# Mutating a nanobody against a phosphotransferase IIB component

The target is N-acetylgalactosamine-specific phosphotransferase enzyme IIB component 2.

Target sequence: MPNIVLSRIDERLIHGQVGVQWVGFAGANLVLVANDEVAEDPVQQNLMEMVLAEGIAVRFWTLQKVIDNIHRAADRQKILLVCKTPADFLTLVKGGVPVNRINVGNMHYANGKQQIAKTVSVDAGDIAAFNDLKTAGVECFVQGVPTEPAVDLFKLL

Starting nanobody, numbered sequentially: QVQLQESGGGLVQPGGSLRLSCAASGFSISSYIMSWVRQAPGEGREWVSDIDHILELSFYADSVKGRFTIARDNVKNTLYLLMDSLKSDDTAVYYCARRGSYGSNPNLGYLDHWGQGTQVTVSS

In silico complex, binder last:
């Protein structure tokens, strides 16, 4: 079994001090960004890599590459798994990636989305994906930074 | 100062085997993702295999999966490509390359240093 110490939804993937706080809190030594667009975008990859502290490795994989290979990761790799959207995590879970709990960290407001927490806005597609994750036995919690209380996402929908 | 030198190419019959070597100097191969890339006559460069030093995993193009094995010897600072069950389609110049920090397997643009290449010819 891969050692996924935290799974997090963040629309910016890796950014600023918030991203660094979660890496440290989770005790991760590897950030695995699962995103098909970023896996092929060296500019975004370089910017995200610059945010991480010395000693923290990062990899930028497509969703399919994560599905195909995450079970091969060494036991000593403490993985922070990051996706942009709940639909992306649902794809991973359906592919057999062992995600049990998801930190819903950041989902930006946009026209047509409903704000359900300070940093979390959702549309109908997001809600459907979260409900499918729940049906798959995945817990989802809203927690913007590690020092805040965690709130069950489904109490906010 | 970073140098990569391939060797071990040659002429081999279909079904045969070869071991390519890539001697590295000016850096430690244990600190980088290392790659093999090939270029067949009249074609563009094709990624063949990576070995990831952090994940301790190897990755292969579908065209070579199950037949080729990437390996490294950190003491000799040497990368290897063990090629079995060779086919005529494997005829190419094979390059050893060092991957930059981005880690994206098929994107050759992130390979920052290349060797001179070694010719592999599979012919009956």

All structures here are computer models, and every effect on binding is predicted from them, not measured.

## Design 1: I to W at position 54, L to Y at 57, S to N at 101

The binder's I54 rests against target A57 and R59, with a backbone hydrogen bond to Q77. Binder L57 lies on target R72, and S101 grazes target E49.

The design scores far below the starting nanobody, which remains the current lead. No reliable pose emerges; the larger rings may crowd CDR2.

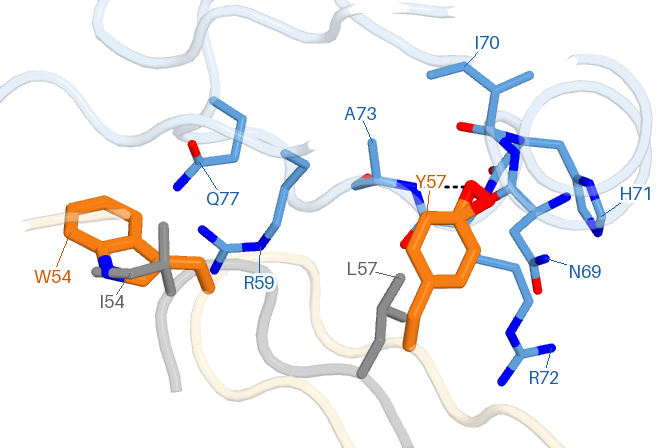
I to W at 54 and L to Y at 57 near target R59, R72 and Q77, with old side chains gray, new ones orange and target residues blue. The close-ups each come from a single predicted structure, whose polar contacts are dashed; the discussion ignores those that don't recur across predictions.

## Design 2: L to M at position 57, Y to G at 102, N to S at 105

Binder L57 contacts target R72, Y102 leans on target N46, and N105 only brushes target K65.

Together these mutations are predicted to stabilize the complex, and all three carry forward. Binder M57 reaches target R72 and A73, S105 hydrogen-bonds to target K65, and S104 gains target A39. G102 sits lightly beside target Q45, E49 and strand residues 58–60. Removing the ring may let CDR3 settle closer, although no mutation is isolated.

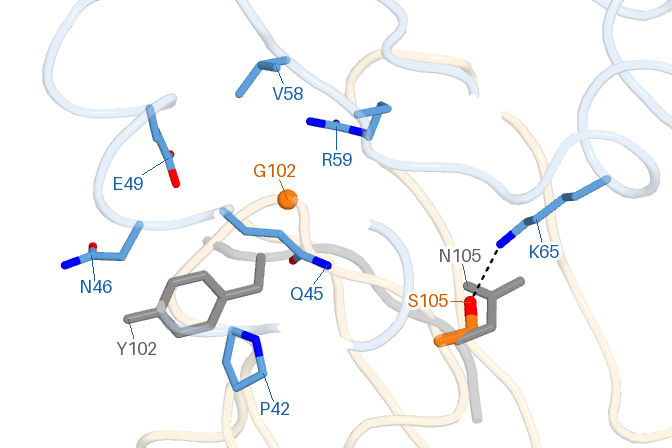
Y to G at 102 and N to S at 105, with target N46, E49 and K65.

## Design 3: I to N at position 54

The binder's I54 touches target A57, R59 and Q77.

This single mutation scores far below the current lead and leaves no dependable pose. A short polar amide probably cannot replace isoleucine's packing against the target strand.

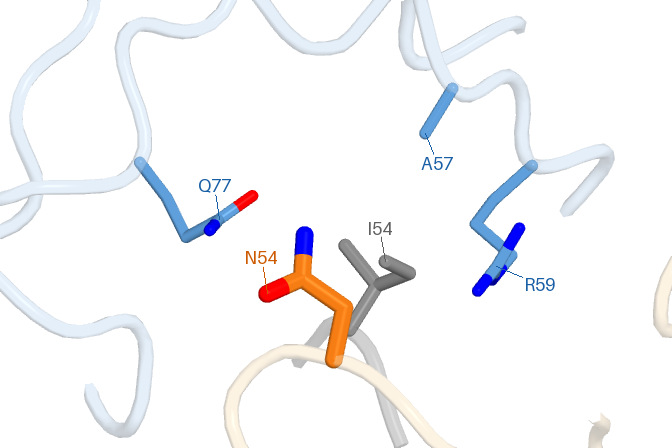
I to N at 54, overlaid on the earlier pose beside target A57, R59 and Q77.

## Design 4: G to L at position 103, S to L at 104, Y to W at 110

Binder G103 skims target Q45 and F60, while S104 meets target A39. Binder Y110 covers target P42 and Q45, hydrogen-bonding to Q45 and the D41 backbone.

The prediction is a less stable complex. The pose shifts: L103 finds target L47 and M50, L104 has no lasting partner, and W110 merely grazes target A39. Added bulk may displace CDR3.

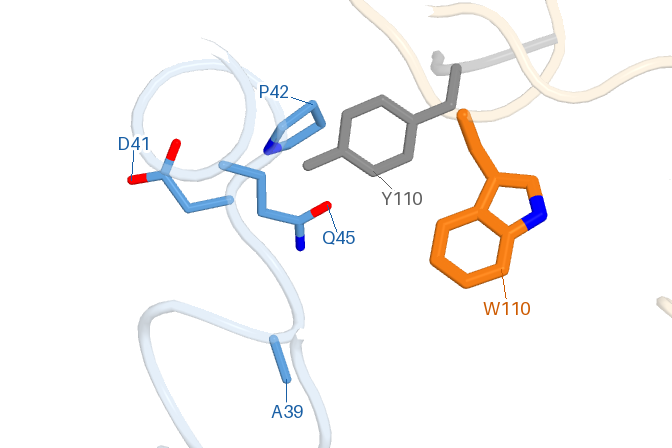
Y to W at 110, with target A39, D41, P42 and Q45.

## Design 5: I to Q at position 54, S to Q at 58, F to D at 59

Binder I54 contacts target A57, R59 and Q77, and S58 has a backbone hydrogen bond to target R72. F59 nestles against target W61, K65 and N69.

The result falls below the current lead. Both backbone bonds survive, Q54 hydrogen-bonds to target R59, and D59 forms a salt bridge with target R72. These polar links apparently fail to repay the lost nonpolar packing.

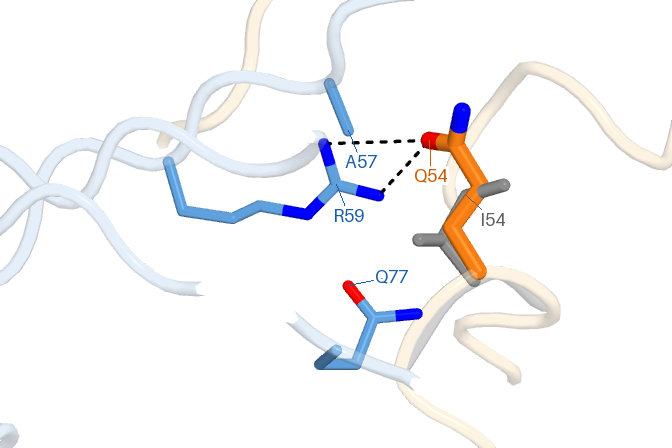
I to Q at 54, with target A57, R59 and Q77.

## Design 6: L to W at position 55, S to Y at 101, S to K at 104

Binder L55 lies against target R59 and W61, S101 brushes target E49, and S104 touches target A39.

A large destabilization is predicted, and the nanobody cannot be placed with confidence. All three side chains grow, so crowding is plausible.

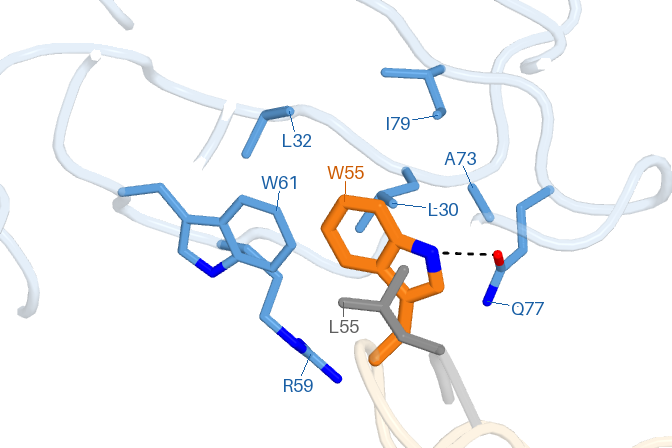
L to W at 55, among target L30, R59, W61 and Q77.

## Design 7: D to W at position 52, Y to P at 110

Binder D52 forms a salt bridge with target R59, while Y110 engages target D41, P42 and Q45.

The pair scores far below the current lead, with no trustworthy pose. Losing a charge pair and an aromatic contact probably loosens both loops at once.

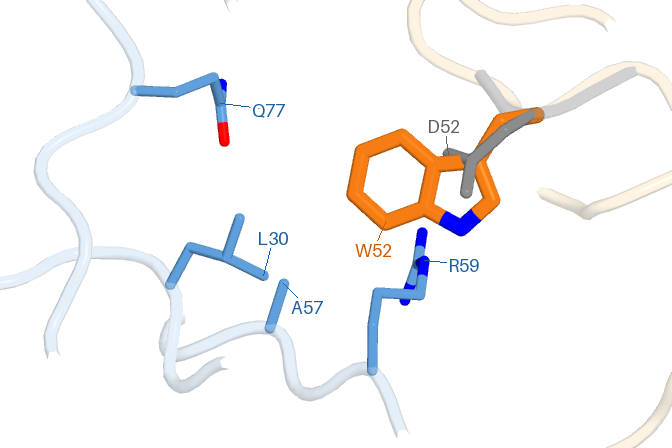
D to W at 52, overlaid on the earlier pose near target A57, R59 and Q77.

## Design 8: S to D at position 58, F to M at 59, G to M at 102

Binder S58 bonds through its backbone to target R72, and F59 covers target W61, K65 and N69. G102 lightly borders the target's 58–60 strand.

These mutations are predicted to destabilize the complex greatly. D58 adds a salt bridge to target R72, M59 loses target N69, and M102 presses on target V58. Losing the ring or the glycine's close fit may outweigh the added charge pair.

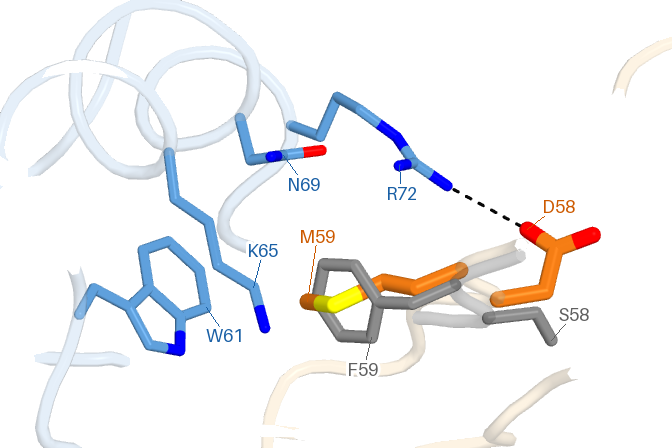
F to M at 59 and S to D at 58, with target W61, K65, N69 and R72.

## Design 9: S to Y at position 104, P to R at 106

Binder S104 rests on target A39, and P106 just reaches target E40.

This design scores below the current lead. Y104 contacts target E49, R59 and F60 and hydrogen-bonds to E49, while R106 finds no steady partner. The contacts do not explain the drop; proline may help shape the loop.

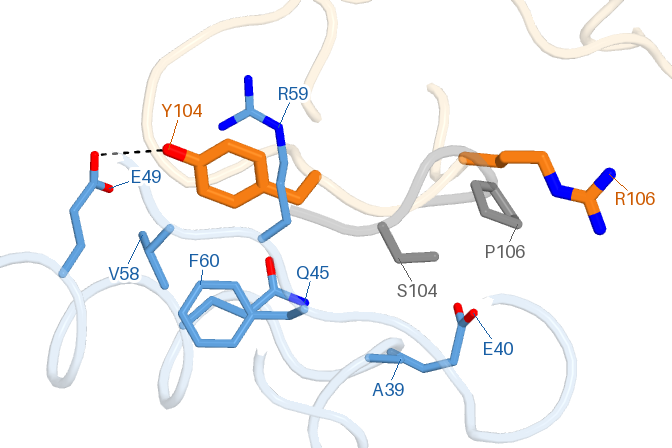
S to Y at 104 and P to R at 106, with target A39, E40, E49 and F60.

## Design 10: I to H at position 54, S to E at 58, Y to K at 110

Binder I54 meets target A57, R59 and Q77, S58 bonds to target R72, and Y110 holds target D41, P42 and Q45.

Predicted stability is essentially unchanged, so the current lead stays. H54 retains only target A57, and E58 keeps the backbone bond. K110 touches target P42, hydrogen-bonds to N46 and pairs with E49, possibly offsetting losses elsewhere.

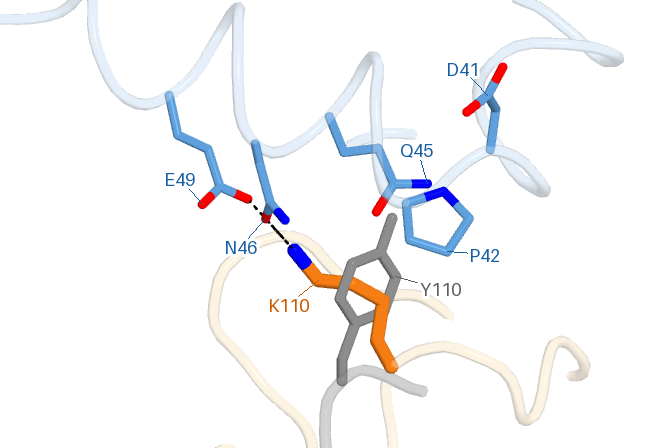
Y to K at 110, with target P42, N46 and E49.

## Design 11: F to Y at position 59

The binder's F59 sits against target W61, K65 and N69.

One added hydroxyl puts the design far below the current lead. Y59 keeps the same three neighbors, so contacts alone offer no explanation. The hydroxyl may be shielded from water without gaining a hydrogen-bond partner.

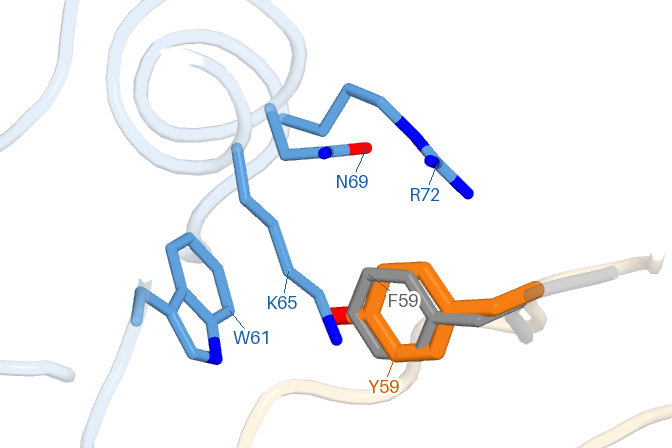
F to Y at 59, with target W61, K65, N69 and R72.

## Design 12: S to D at position 105

Binder S105 hydrogen-bonds to target K65.

The mutation is predicted to destabilize the complex. D105 makes a salt bridge with that lysine, but binder S104 loses target A39. Stripping water from a carboxylate may cost more than the bridge returns.

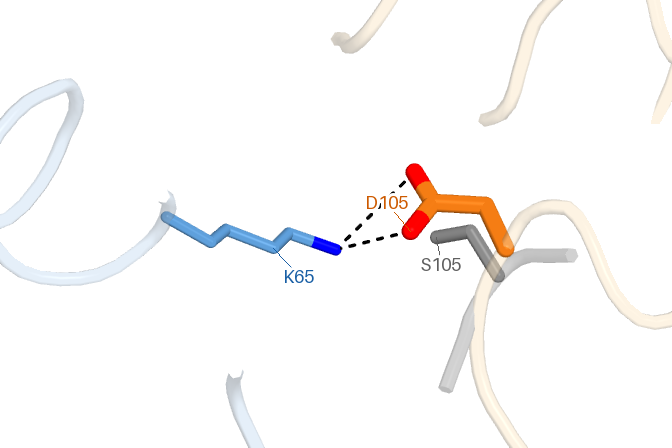
S to D at 105, beside target K65.

## Design 13: Y to F at position 110

Binder Y110 lies over target P42 and Q45, with hydrogen bonds to Q45 and the D41 backbone.

The design scores above the current lead and replaces it. F110 gives up both bonds but fits against target E40, D41, P42 and Q45, while binder S101 now hydrogen-bonds to Q45. Without its hydroxyl, the ring seems to seat better on this helical patch.

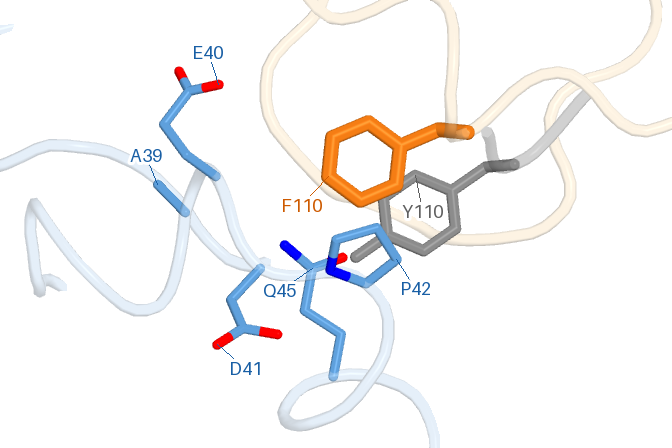
Y to F at 110, with target E40, D41, P42 and Q45.

## Design 14: M to R at position 57, G to Y at 102

Binder M57 contacts target R72 and A73. In the current lead, G102 shares a backbone-to-backbone hydrogen bond with target F60.

Predicted stability drops sharply, and no credible pose is found. Arginine may repel target R72, and the restored tyrosine may obstruct the backbone pairing.

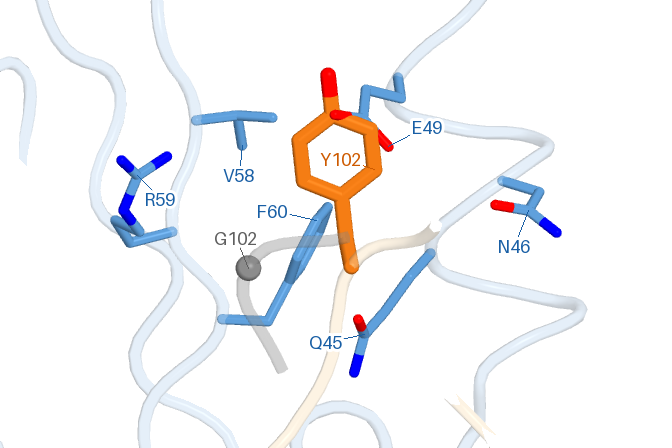
G to Y at 102, overlaid on the earlier pose near target E49, V58 and F60.

## Design 15: S to T at position 28, L to F at 111

Neither S28 in the binder's CDR1 nor L111 in its CDR3 consistently touches the target.

The pair scores above the current lead, and both mutations are kept. The new residues also lack steady target contacts. Binder S104 gains packing against target K65, while I54 loses target R59 and N107 loses its bond to target E40. The contacts leave the gain unexplained; an indirect effect on loop shape is possible.

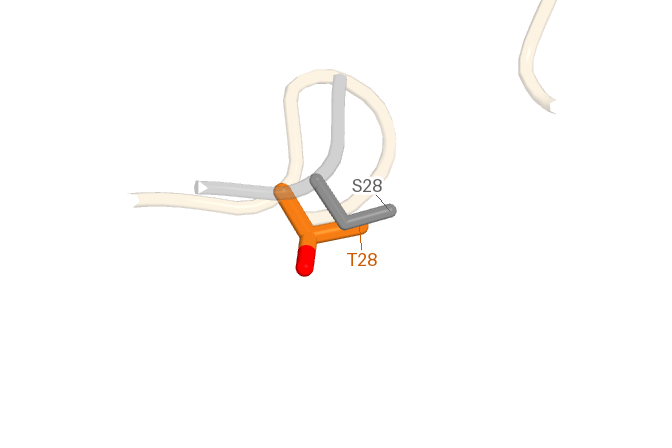
S to T at 28, with no target residue near enough to draw.

## Design 16: S to G at position 101, G to Y at 103, G to R at 109

Binder S101 and the G103 backbone both hydrogen-bond to target Q45, and G109 skims target P42.

The combination lands far below the current lead. Y103 covers target P42, Q45 and N46, G101 grazes target E49, and R109 has no stable contact. Both bonds to Q45 disappear, which may account for part of the loss.

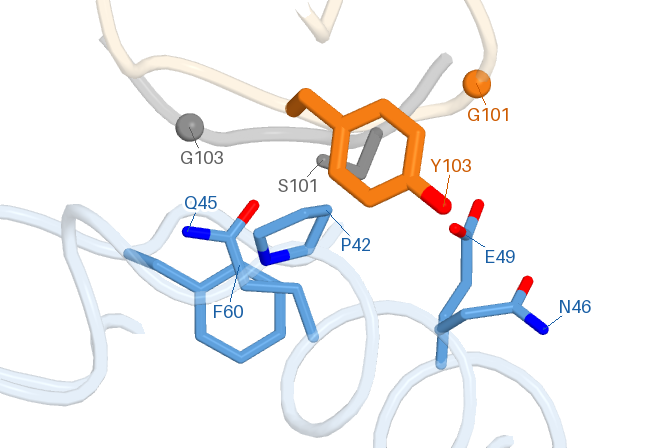
G to Y at 103 and S to G at 101, with target P42, Q45, N46 and E49.

## Design 17: I to L at position 54, G to T at 103, S to P at 105

Binder I54 touches target A57 and Q77. The G103 backbone hydrogen-bonds to target Q45, and S105 now bonds to target E40.

The modelled complex is destabilized. L54 keeps only its backbone bond to target Q77, T103 and P105 make no lasting contact, and S101 loses target Q45. The stiffer residues probably distort CDR3.

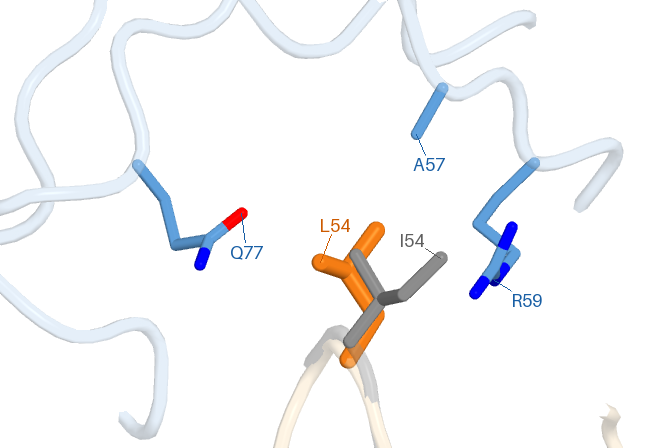
I to L at 54, with target A57, R59 and Q77.

## The overall best design

Design 15 is best, scoring far above the start with a confidently predicted interface. It carries S to T at position 28, L to M at 57, Y to G at 102, N to S at 105, Y to F at 110 and L to F at 111.

Final sequence: QVQLQESGGGLVQPGGSLRLSCAASGFTISSYIMSWVRQAPGEGREWVSDIDHILEMSFYADSVKGRFTIARDNVKNTLYLLMDSLKSDDTAVYYCARRGSGGSSPNLGFFDHWGQGTQVTVSS

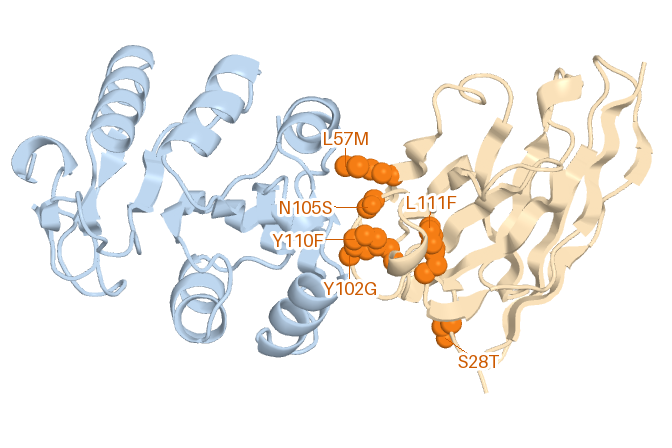
The whole final complex, with the target pale blue, the binder pale orange and mutated side chains as orange spheres.

## What this target wants from a binder

In CDR2, the predictions favor nonpolar I54, L55, M57 and F59 over the target surface around A57, R59, W61 and N69. Acidic binder residues D52 and E56 complement them by pairing with target R59 and R76. Single mutations argue most clearly against asparagine at 54 and tyrosine at 59.

In CDR3, they favor small residues at 101–105, with glycines at 102 and 103 offering backbone hydrogen bonds to target F60, E49 and Q45. Phenylalanine is preferred at 110, against target residues 40–42 and Q45.

The predictions discourage bulk at 101–104, although it is only tested alongside other mutations. They also discourage adding salt bridges for their own sake: no design that gains one scores above the lead it comes from.